Substitutions in a minibinder against type-1A pilin

The target was type-1A pilin from Enterobacterales: MKKNLLASLIAATSIFAVNNALATDGTIDFTGEIIDQACELATGSDALKVNLGKVSKTALPTAGSTAAATKFTIKLINCPATVTTASVKFDAESYLGDDQVIKLKEETGVATGVGIQITDDANTVVPLFTASKNYPLQQNVENNLDFRARYIAKSSTVTPGPANATATFTINYN

The starting minibinder had this sequence: SWRRDLDGRMRLRAPDGDVIERDLRIELVRDGDRVRLEEGDRRRDFDFEPRDDRRYRGRGTFDVERDGRRLRASATFDVTLR

Modelled complex:
């Protein structure tokens, strides 16, 4: 039977680790508590999926060109009175070490020379691993944290094809 | 700059008094004067205070997923290097 081999700060299930005979460099102990100072994700916002479809090389003629800006929204509900803002940090594999650009999911015929960039609702780039600006929150409403994903050329030689990415996100509250 | 591969143990008390325990593998990465945690392609910047050459302490909040629900945790991180 296959098991989930998920070992994560976010992971829900600890799966039996392989018998790793190699010694690690040390230990880390996380000691703390579950706190109830977070909003809930509305239905459909519990996983980030970036699907911008196919890319045309004529839309991306030079490195730094962008195309296909697509809005996506992280919806928060049931926000407690103790939080007034939220920011979002996106994690994904970066394009050749460039934290401003997400590497495309590998798949048959995938576009080359291009990645995906996330911006906030003011079109400011949100680098991977870095929290976005703070979005205001109100109680008793759906709170919409709007972002955009777009293609960005990393080469003057972009090939057409599917260009999808997957990222995870963490919400920080204030 | 350096990277250390750590055995992690997470122990979180829920509001009803139950304790959630998890084992994980995680890297501690030093880049200049900053120390961060990396788990696969997930990076988390936390401020770590060195206690001595082999011990670091940090604090932070993060999401923990259990059975498809996101829960918020607040924890102290105690690192001991070999």
């Amino acid at each position: 039977m296959k098991k989930n081999l998920l070992a994560s700060l976010i992971a829900a299930t600890s799966i039996f680790a392989v018998n790793n005979a190699l010694a690690t460099d040390g230990t880390i102990d996380f000691t703390g508590e579950i706190i109830d100072q977070a909003c809930e994700l509305a239905t459909g916002s519990d996983a980030l999926k970036v699907n911008l479809g196919k890319v045309s090389k004529t839309a991306l003629p030079t490195a730094g060109s962008t195309a296909a800006a697509t809005k996506f929204t992280i919806k928060l509900i049931n926000c407690p009175a103790t939080v007034t803002t939220a920011s979002v940090k996106f994690d994904a594999e970066s394009y050749l070490g460039d934290d401003q650009v997400i590497k495309l999911k590998e798949e048959t015929g995938v576009a080359t020379g291009v990645g995906i960039q996330i911006t906030d609702d003011a079109n400011t780039v949100v680098p991977l691993f870095t929290a976005s600006k703070n979005y205001p929150l109100q109680q008793n409403v759906e709170n919409n944290l709007d972002f955009r994903a777009r293609y960005i050329a990393k080469s003057s030689t972009v090939t057409p094809g599917p260009a999808n990415a997957t990222a995870t996100f963490t919400i920080n509250y204030n | 700059s350096w990277r250390r591969d750590l055995d992690g143990r997470m122990r979180l008390r829920a509001p009803d008094g139950d304790v959630i325990e998890r084992d994980l593998r995680i890297e501690l990465v030093r880049d200049g004067d900053r120390v961060r945690l990396e788990e696969g392609d997930r990076r988390r910047d936390f401020d770590f205070e060195p206690r001595d050459d082999r011990r670091y302490r940090g604090r932070g909040t993060f999401d923990v997923e259990r059975d498809g629900r996101r829960l918020r945790a607040s924890a102290t991180f105690d690192v001991t290097l070999r």

All structures and binding outcomes described here were computed predictions, and none was measured in an experiment.

D7A in the binder ranked about level with the starting design, which remained the parent. The aspartate, on strand 1, had rested against target T24 and hydrogen bonded to it. Alanine gave that up but kept the backbone hydrogen bonds to target G26 and I28, suggesting that the main chain mattered more here.

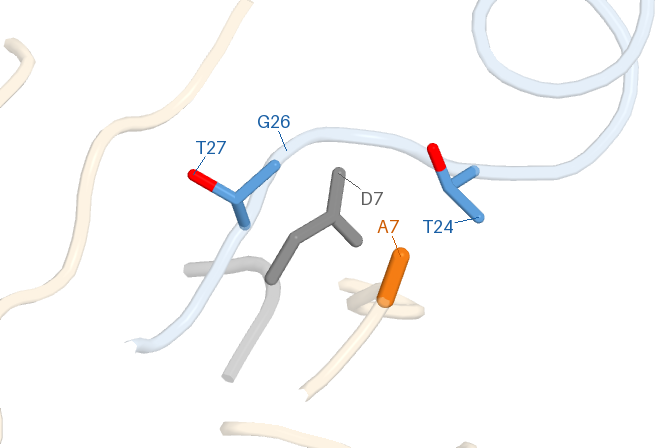
D7A is shown near target T24, G26 and T27, with the old side chain gray, the new one orange and target residues blue. Throughout, dashed lines are the polar contacts of just the one model drawn; the discussion ignores those that don't recur across predictions.

D5Q+G8I+R42S+S74H ranked lower and was dropped. In the parent, binder D5 and S74 paired with the backbone of target D25 and E33, while binder G8 grazed target I28 and binder R42 lay against target D91. The variant could not be placed reliably on the target, so no contact could be blamed.

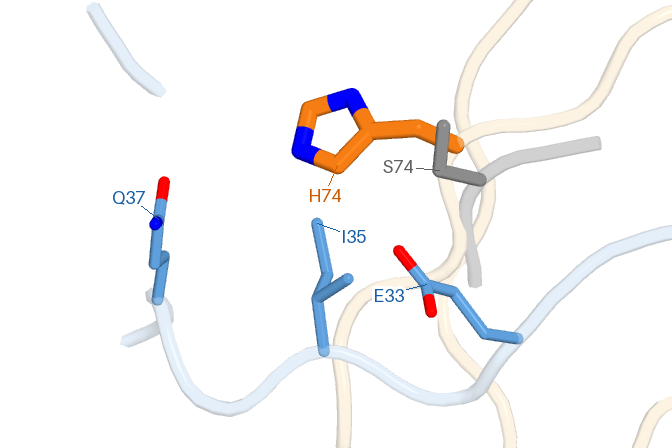
S74H is shown near target E33, I35 and Q37, with the variant laid onto the parent's pose.

E65R left the ranking essentially unchanged and was not kept. This strand 6 glutamate had only brushed target A11, and arginine found no lasting partner, which probably explained why reversing the charge mattered so little.

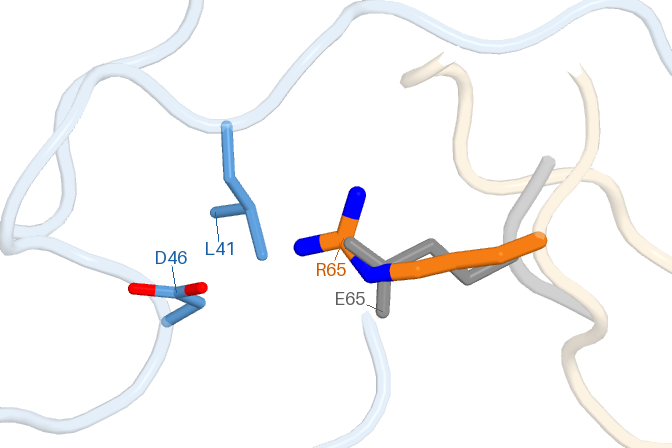
E65R is shown with target L41 and D46, with the old binder laid onto the new pose.

D41Y+D63E ranked higher and became the parent. In a binder loop, D41 had touched target A92; the tyrosine kept that contact and also reached target E93, hydrogen bonding to it. Replacing an acid near a glutamate with a hydrogen bond donor plausibly helped, although the substitutions were not separated. Binder position 63 stayed at the fringe, while binder R72 traded a hydrogen bond to the backbone of target I171 for contact with target A38 and Y173.

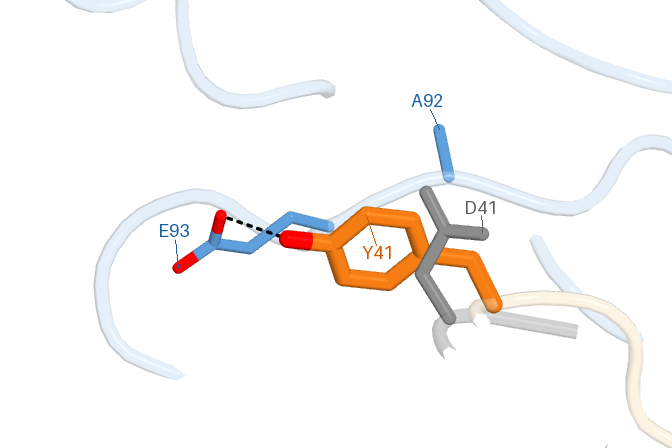
D41Y is shown beside target A92 and E93.

With D5N+E65K+D78N the design ranked higher, and all three were carried forward. The asparagines, on strands 1 and 7, preserved the backbone pairing with target D25 and D29, and binder K65 had no steady partner. Elsewhere, binder E63 settled against target A38, and binder R70 hydrogen bonded to the backbone of target C39. Removing negative charge opposite the target's aspartates may have eased repulsion.

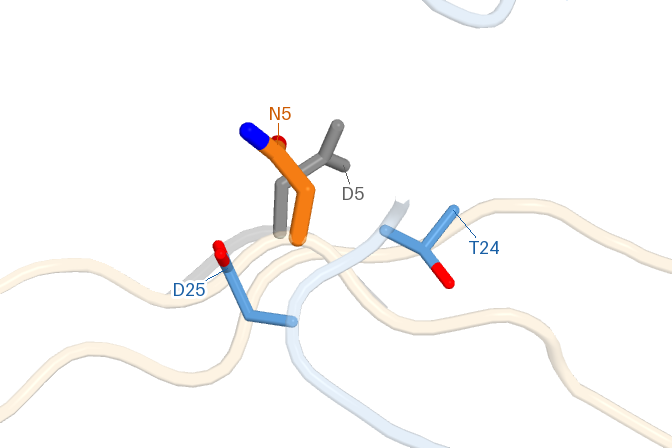
D5N is shown beside target T24 and D25.

E39Q+K65L+A75Y+L81E ranked far lower and was discarded. Binder E39 had contacted target I10, and on strand 7, A75 had skimmed target T31 and G32, and L81 target D25 and G26. A bulky ring or a new acid might have disturbed that strand, but the modelled complex was too uncertain to tell.

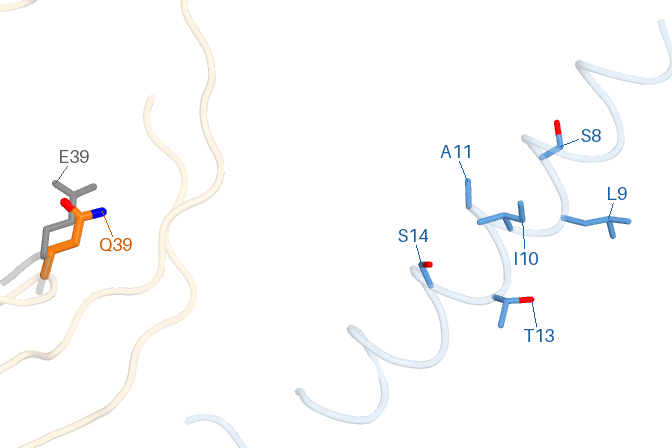
E39Q is shown with target L9, I10, A11 and their neighbours.

L37F+R70G+A75W also fell far below the parent, with no dependable placement on the target. Binder L37 had sat against target I28 and F30, and binder R70 had engaged target A38 through L41. Glycine removed the arginine side chain, while the rings at 37 and 75 may have crowded the interface; any of these could have been responsible.

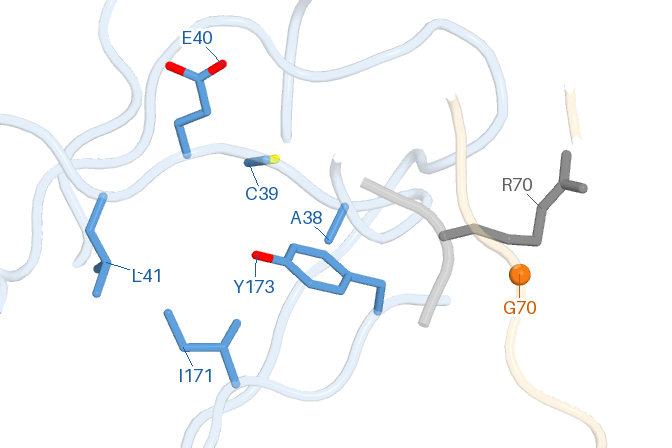
R70G is shown with target A38 through L41, I171 and Y173.

L6M ranked about the same as the parent, so leucine stayed. On strand 1, methionine kept the contacts with target G26, T27 and I28 and added D25, but binder L37 and F77 lost touch with target I28. The flexible side chain seemed to redistribute the packing without improving it.

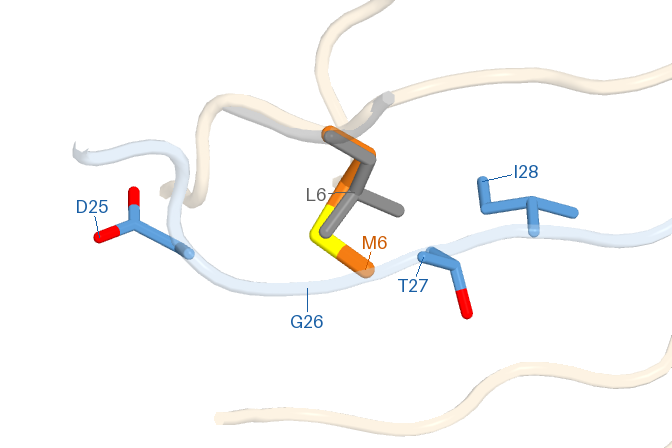
L6M is shown against target D25 through I28.

R13K+L37M+D67L+L71E ranked lower and was set aside. Binder K13 retained the backbone pairing with target G32 and I34, and loop position 67 stayed out of contact. Binder M37 held target F30 but lost I28, while E71 put a charge against target I34 and Q37, probably a poor match for the isoleucine. Other hydrophobic contacts were both gained and lost, leaving the cause unresolved.

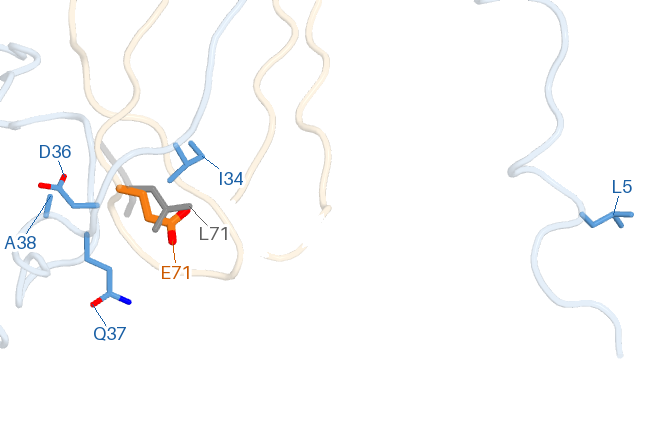
L71E is shown with target I34, D36, Q37 and A38.

R44F, alone, ranked higher and gave the next parent. The strand 4 arginine had only grazed target S8 and T170, and phenylalanine made no persistent target contact, so direct contacts did not explain the gain. The effect may have been indirect: binder L24 now met target F16 and binder R42 hydrogen bonded to target S14, although binder R25 left target T24.

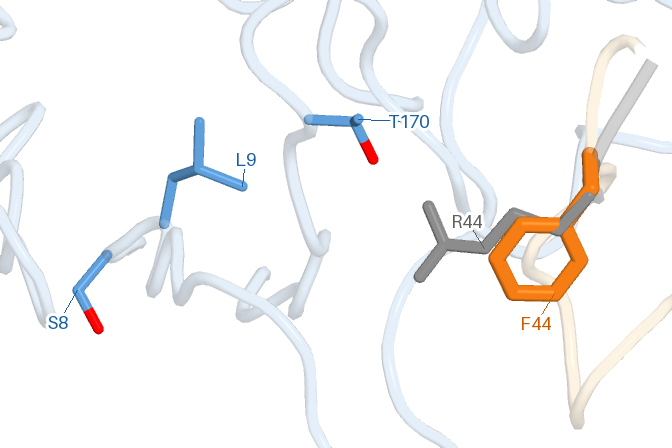
R44F is shown with target S8, L9 and T170.

E39R+R70K+A73E+L81Y ranked far lower, and the parent stood. Binder R70 had hydrogen bonded to the backbone of target A38 and C39, whereas the other three made only glancing contacts, A73 with target E33 through I35. A glutamate there could have been both too large and unfavorably charged, but there was no trustworthy model of the complex to check.

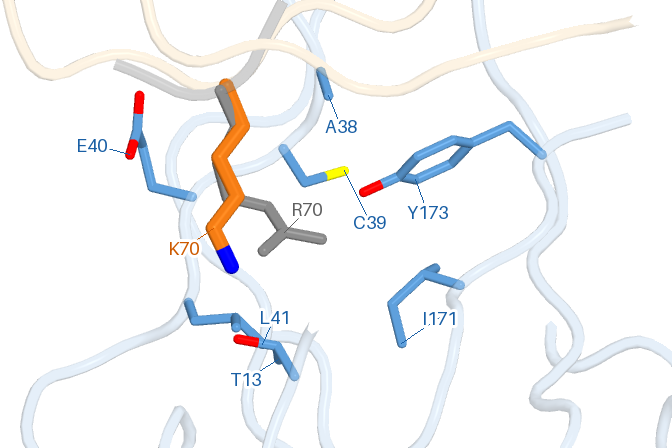
R70K is shown near target A38 through L41, with the variant laid onto the parent's pose.

A14L+F48Y+F77A ranked much lower and was not retained. Binder L14 gained closer contact with target I34 as binder P15 lost it, and Y48 remained marginal to target I28. Binder A77 still touched target I28 and F30, but a methyl group covers far less than a phenyl ring. Lost hydrophobic burial was a likely cause, though F77A was never tested alone.

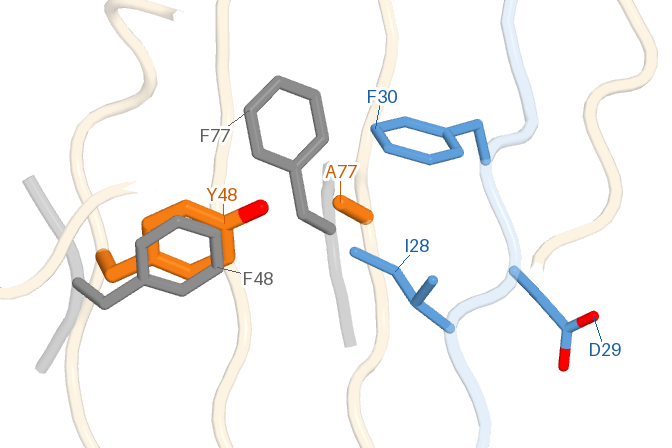
F77A and F48Y are shown with target I28, D29 and F30.

For R9I+R43E the ranking was far lower, and neither was kept. Binder R9 had paired with the backbone of target I28 and F30, and binder R43 had made backbone hydrogen bonds with target K89 and D91 and leaned on F129. The variant's position was uncertain, so repulsion between the new glutamate and target D91 remained only a possibility.

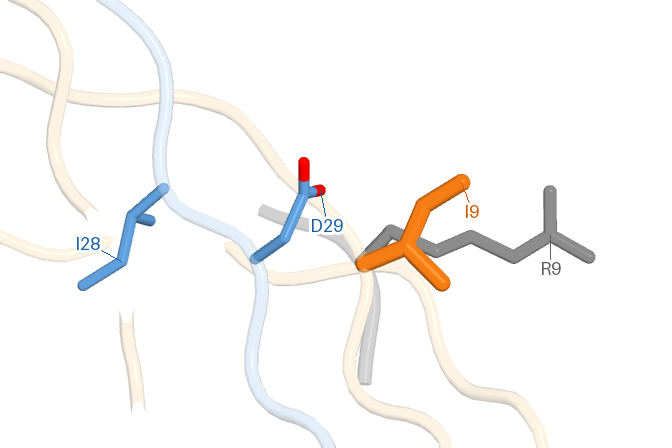
R9I is shown beside target I28 and D29.

R22Q+E39Q+L71Y+S74K ranked higher and took over as parent. The glutamines, on strands 2 and 3, hydrogen bonded to the backbone of target I15 and F16 respectively, where their predecessors had made little or no contact. On strand 7, Y71 covered target I34 and Q37 as leucine had, and K74 kept serine's backbone pairing with target E33 while adding a salt bridge to it. These polar additions may have outweighed losses such as the bond from binder R42 to target S14, but none could be credited individually.

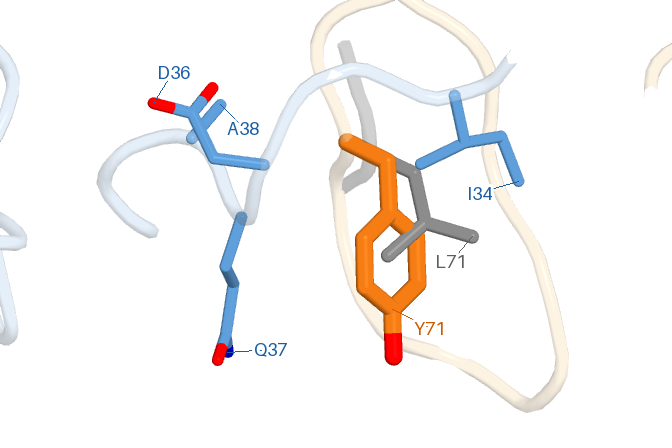
L71Y is shown with target I34, D36, Q37 and A38.

G8Y+Q22I+L24W ranked far below that parent and was rejected. Binder Y8 pressed against target I28 and F30, which glycine had left largely alone, and the binder shifted. Binder I22 lost the hydrogen bond to target I15 and met I10 and A11 instead, while W24 gave up leucine's close contact with target I15 and F30. Binder I26 and L37 also came away from target I28 and F30 respectively, consistent with overfilling that region.

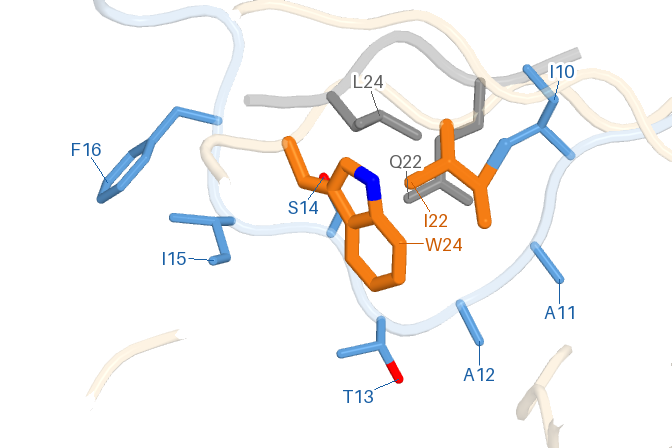
L24W and Q22I are shown with target I10 through F16.

Y71L+A75Y ranked lower, leaving the parent in place. Both positions kept their partners, target I34 and Q37 for 71 and target F30 for 75, but binder K74 lost its salt bridge to target E33, even as binder R43 gained one to target D99. Every variant with a ring at 75 had ranked lower, which hinted at crowding, although removing Y71 may also have contributed.

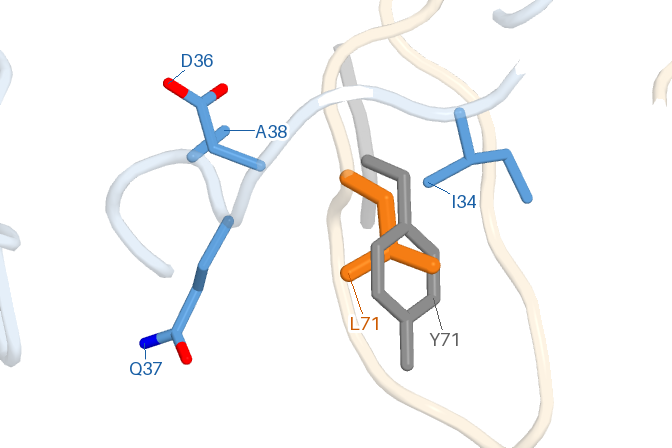
Y71L is shown with target I34, D36, Q37 and A38.

G8V+R25W ranked lower too and was not adopted. Binder V8 contacted target I28 and F30, while W25, on strand 2, lost arginine's contact with target V18. The binder again shifted, and its L24 and I26 let go of target F30 and I28 respectively, as though a side chain at 8 displaced existing packing.

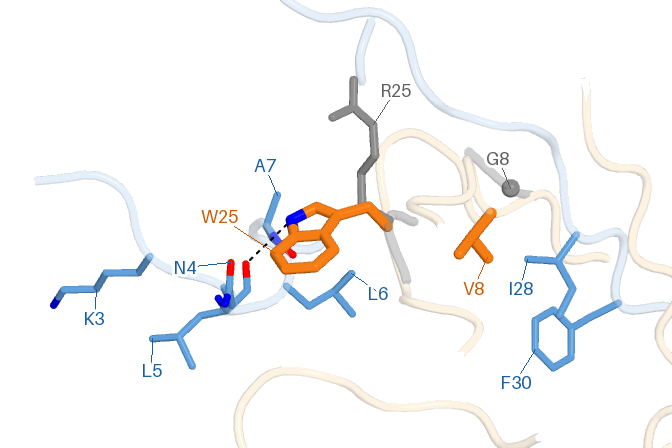
R25W and G8V are shown with target K3 through A7, I28 and F30.

The best design combined D5N+R22Q+E39Q+D41Y+R44F+D63E+E65K+L71Y+S74K+D78N. It ranked far higher than the start, and its interface was predicted with confidence.

Its sequence was: SWRRNLDGRMRLRAPDGDVIEQDLRIELVRDGDRVRLEQGYRRFDFDFEPRDDRRYRGRGTFEVKRDGRRYRAKATFNVTLR

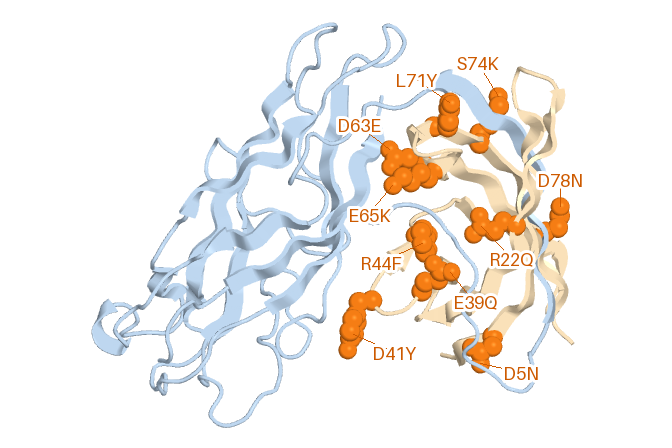
The whole final complex is shown with the target pale blue, the binder pale orange and the side chains that differ from the start as orange spheres.

The predictions favored a binder that held the target's strand, roughly G26 to D36, between its own strands 1 and 7. Backbone hydrogen bonds from binder positions 5, 7, 9, 11 and 13 ran along one edge, and those from 72, 74, 76, 78 and 80 along the other. Hydrophobic binder residues L6, M10, L24, I26, L37, F77 and V79 enclosed target I28 and F30, while binder P15 and Y71 covered target I34.

Around that core, the favored binder offered neutral or positive partners to the target's acids: asparagines at 5 and 78 opposite target D25 and D29, tyrosine at 41 for target E93, and lysine at 74 for target E33. Glutamines at binder 22 and 39 suited the backbone of target I15 and F16. Phenylalanine at binder 44, which touched target I15 in the final model, was the only gain isolated by a single substitution.

The predictions argued against enlarging binder G8 or A75, shrinking F77, replacing R70, or putting glutamate at 43, 71, 73 or 81. Each of those warnings came from combined substitutions, and the best supported were the repeated ones, to keep positions 8 and 75 small beside target I28 and F30.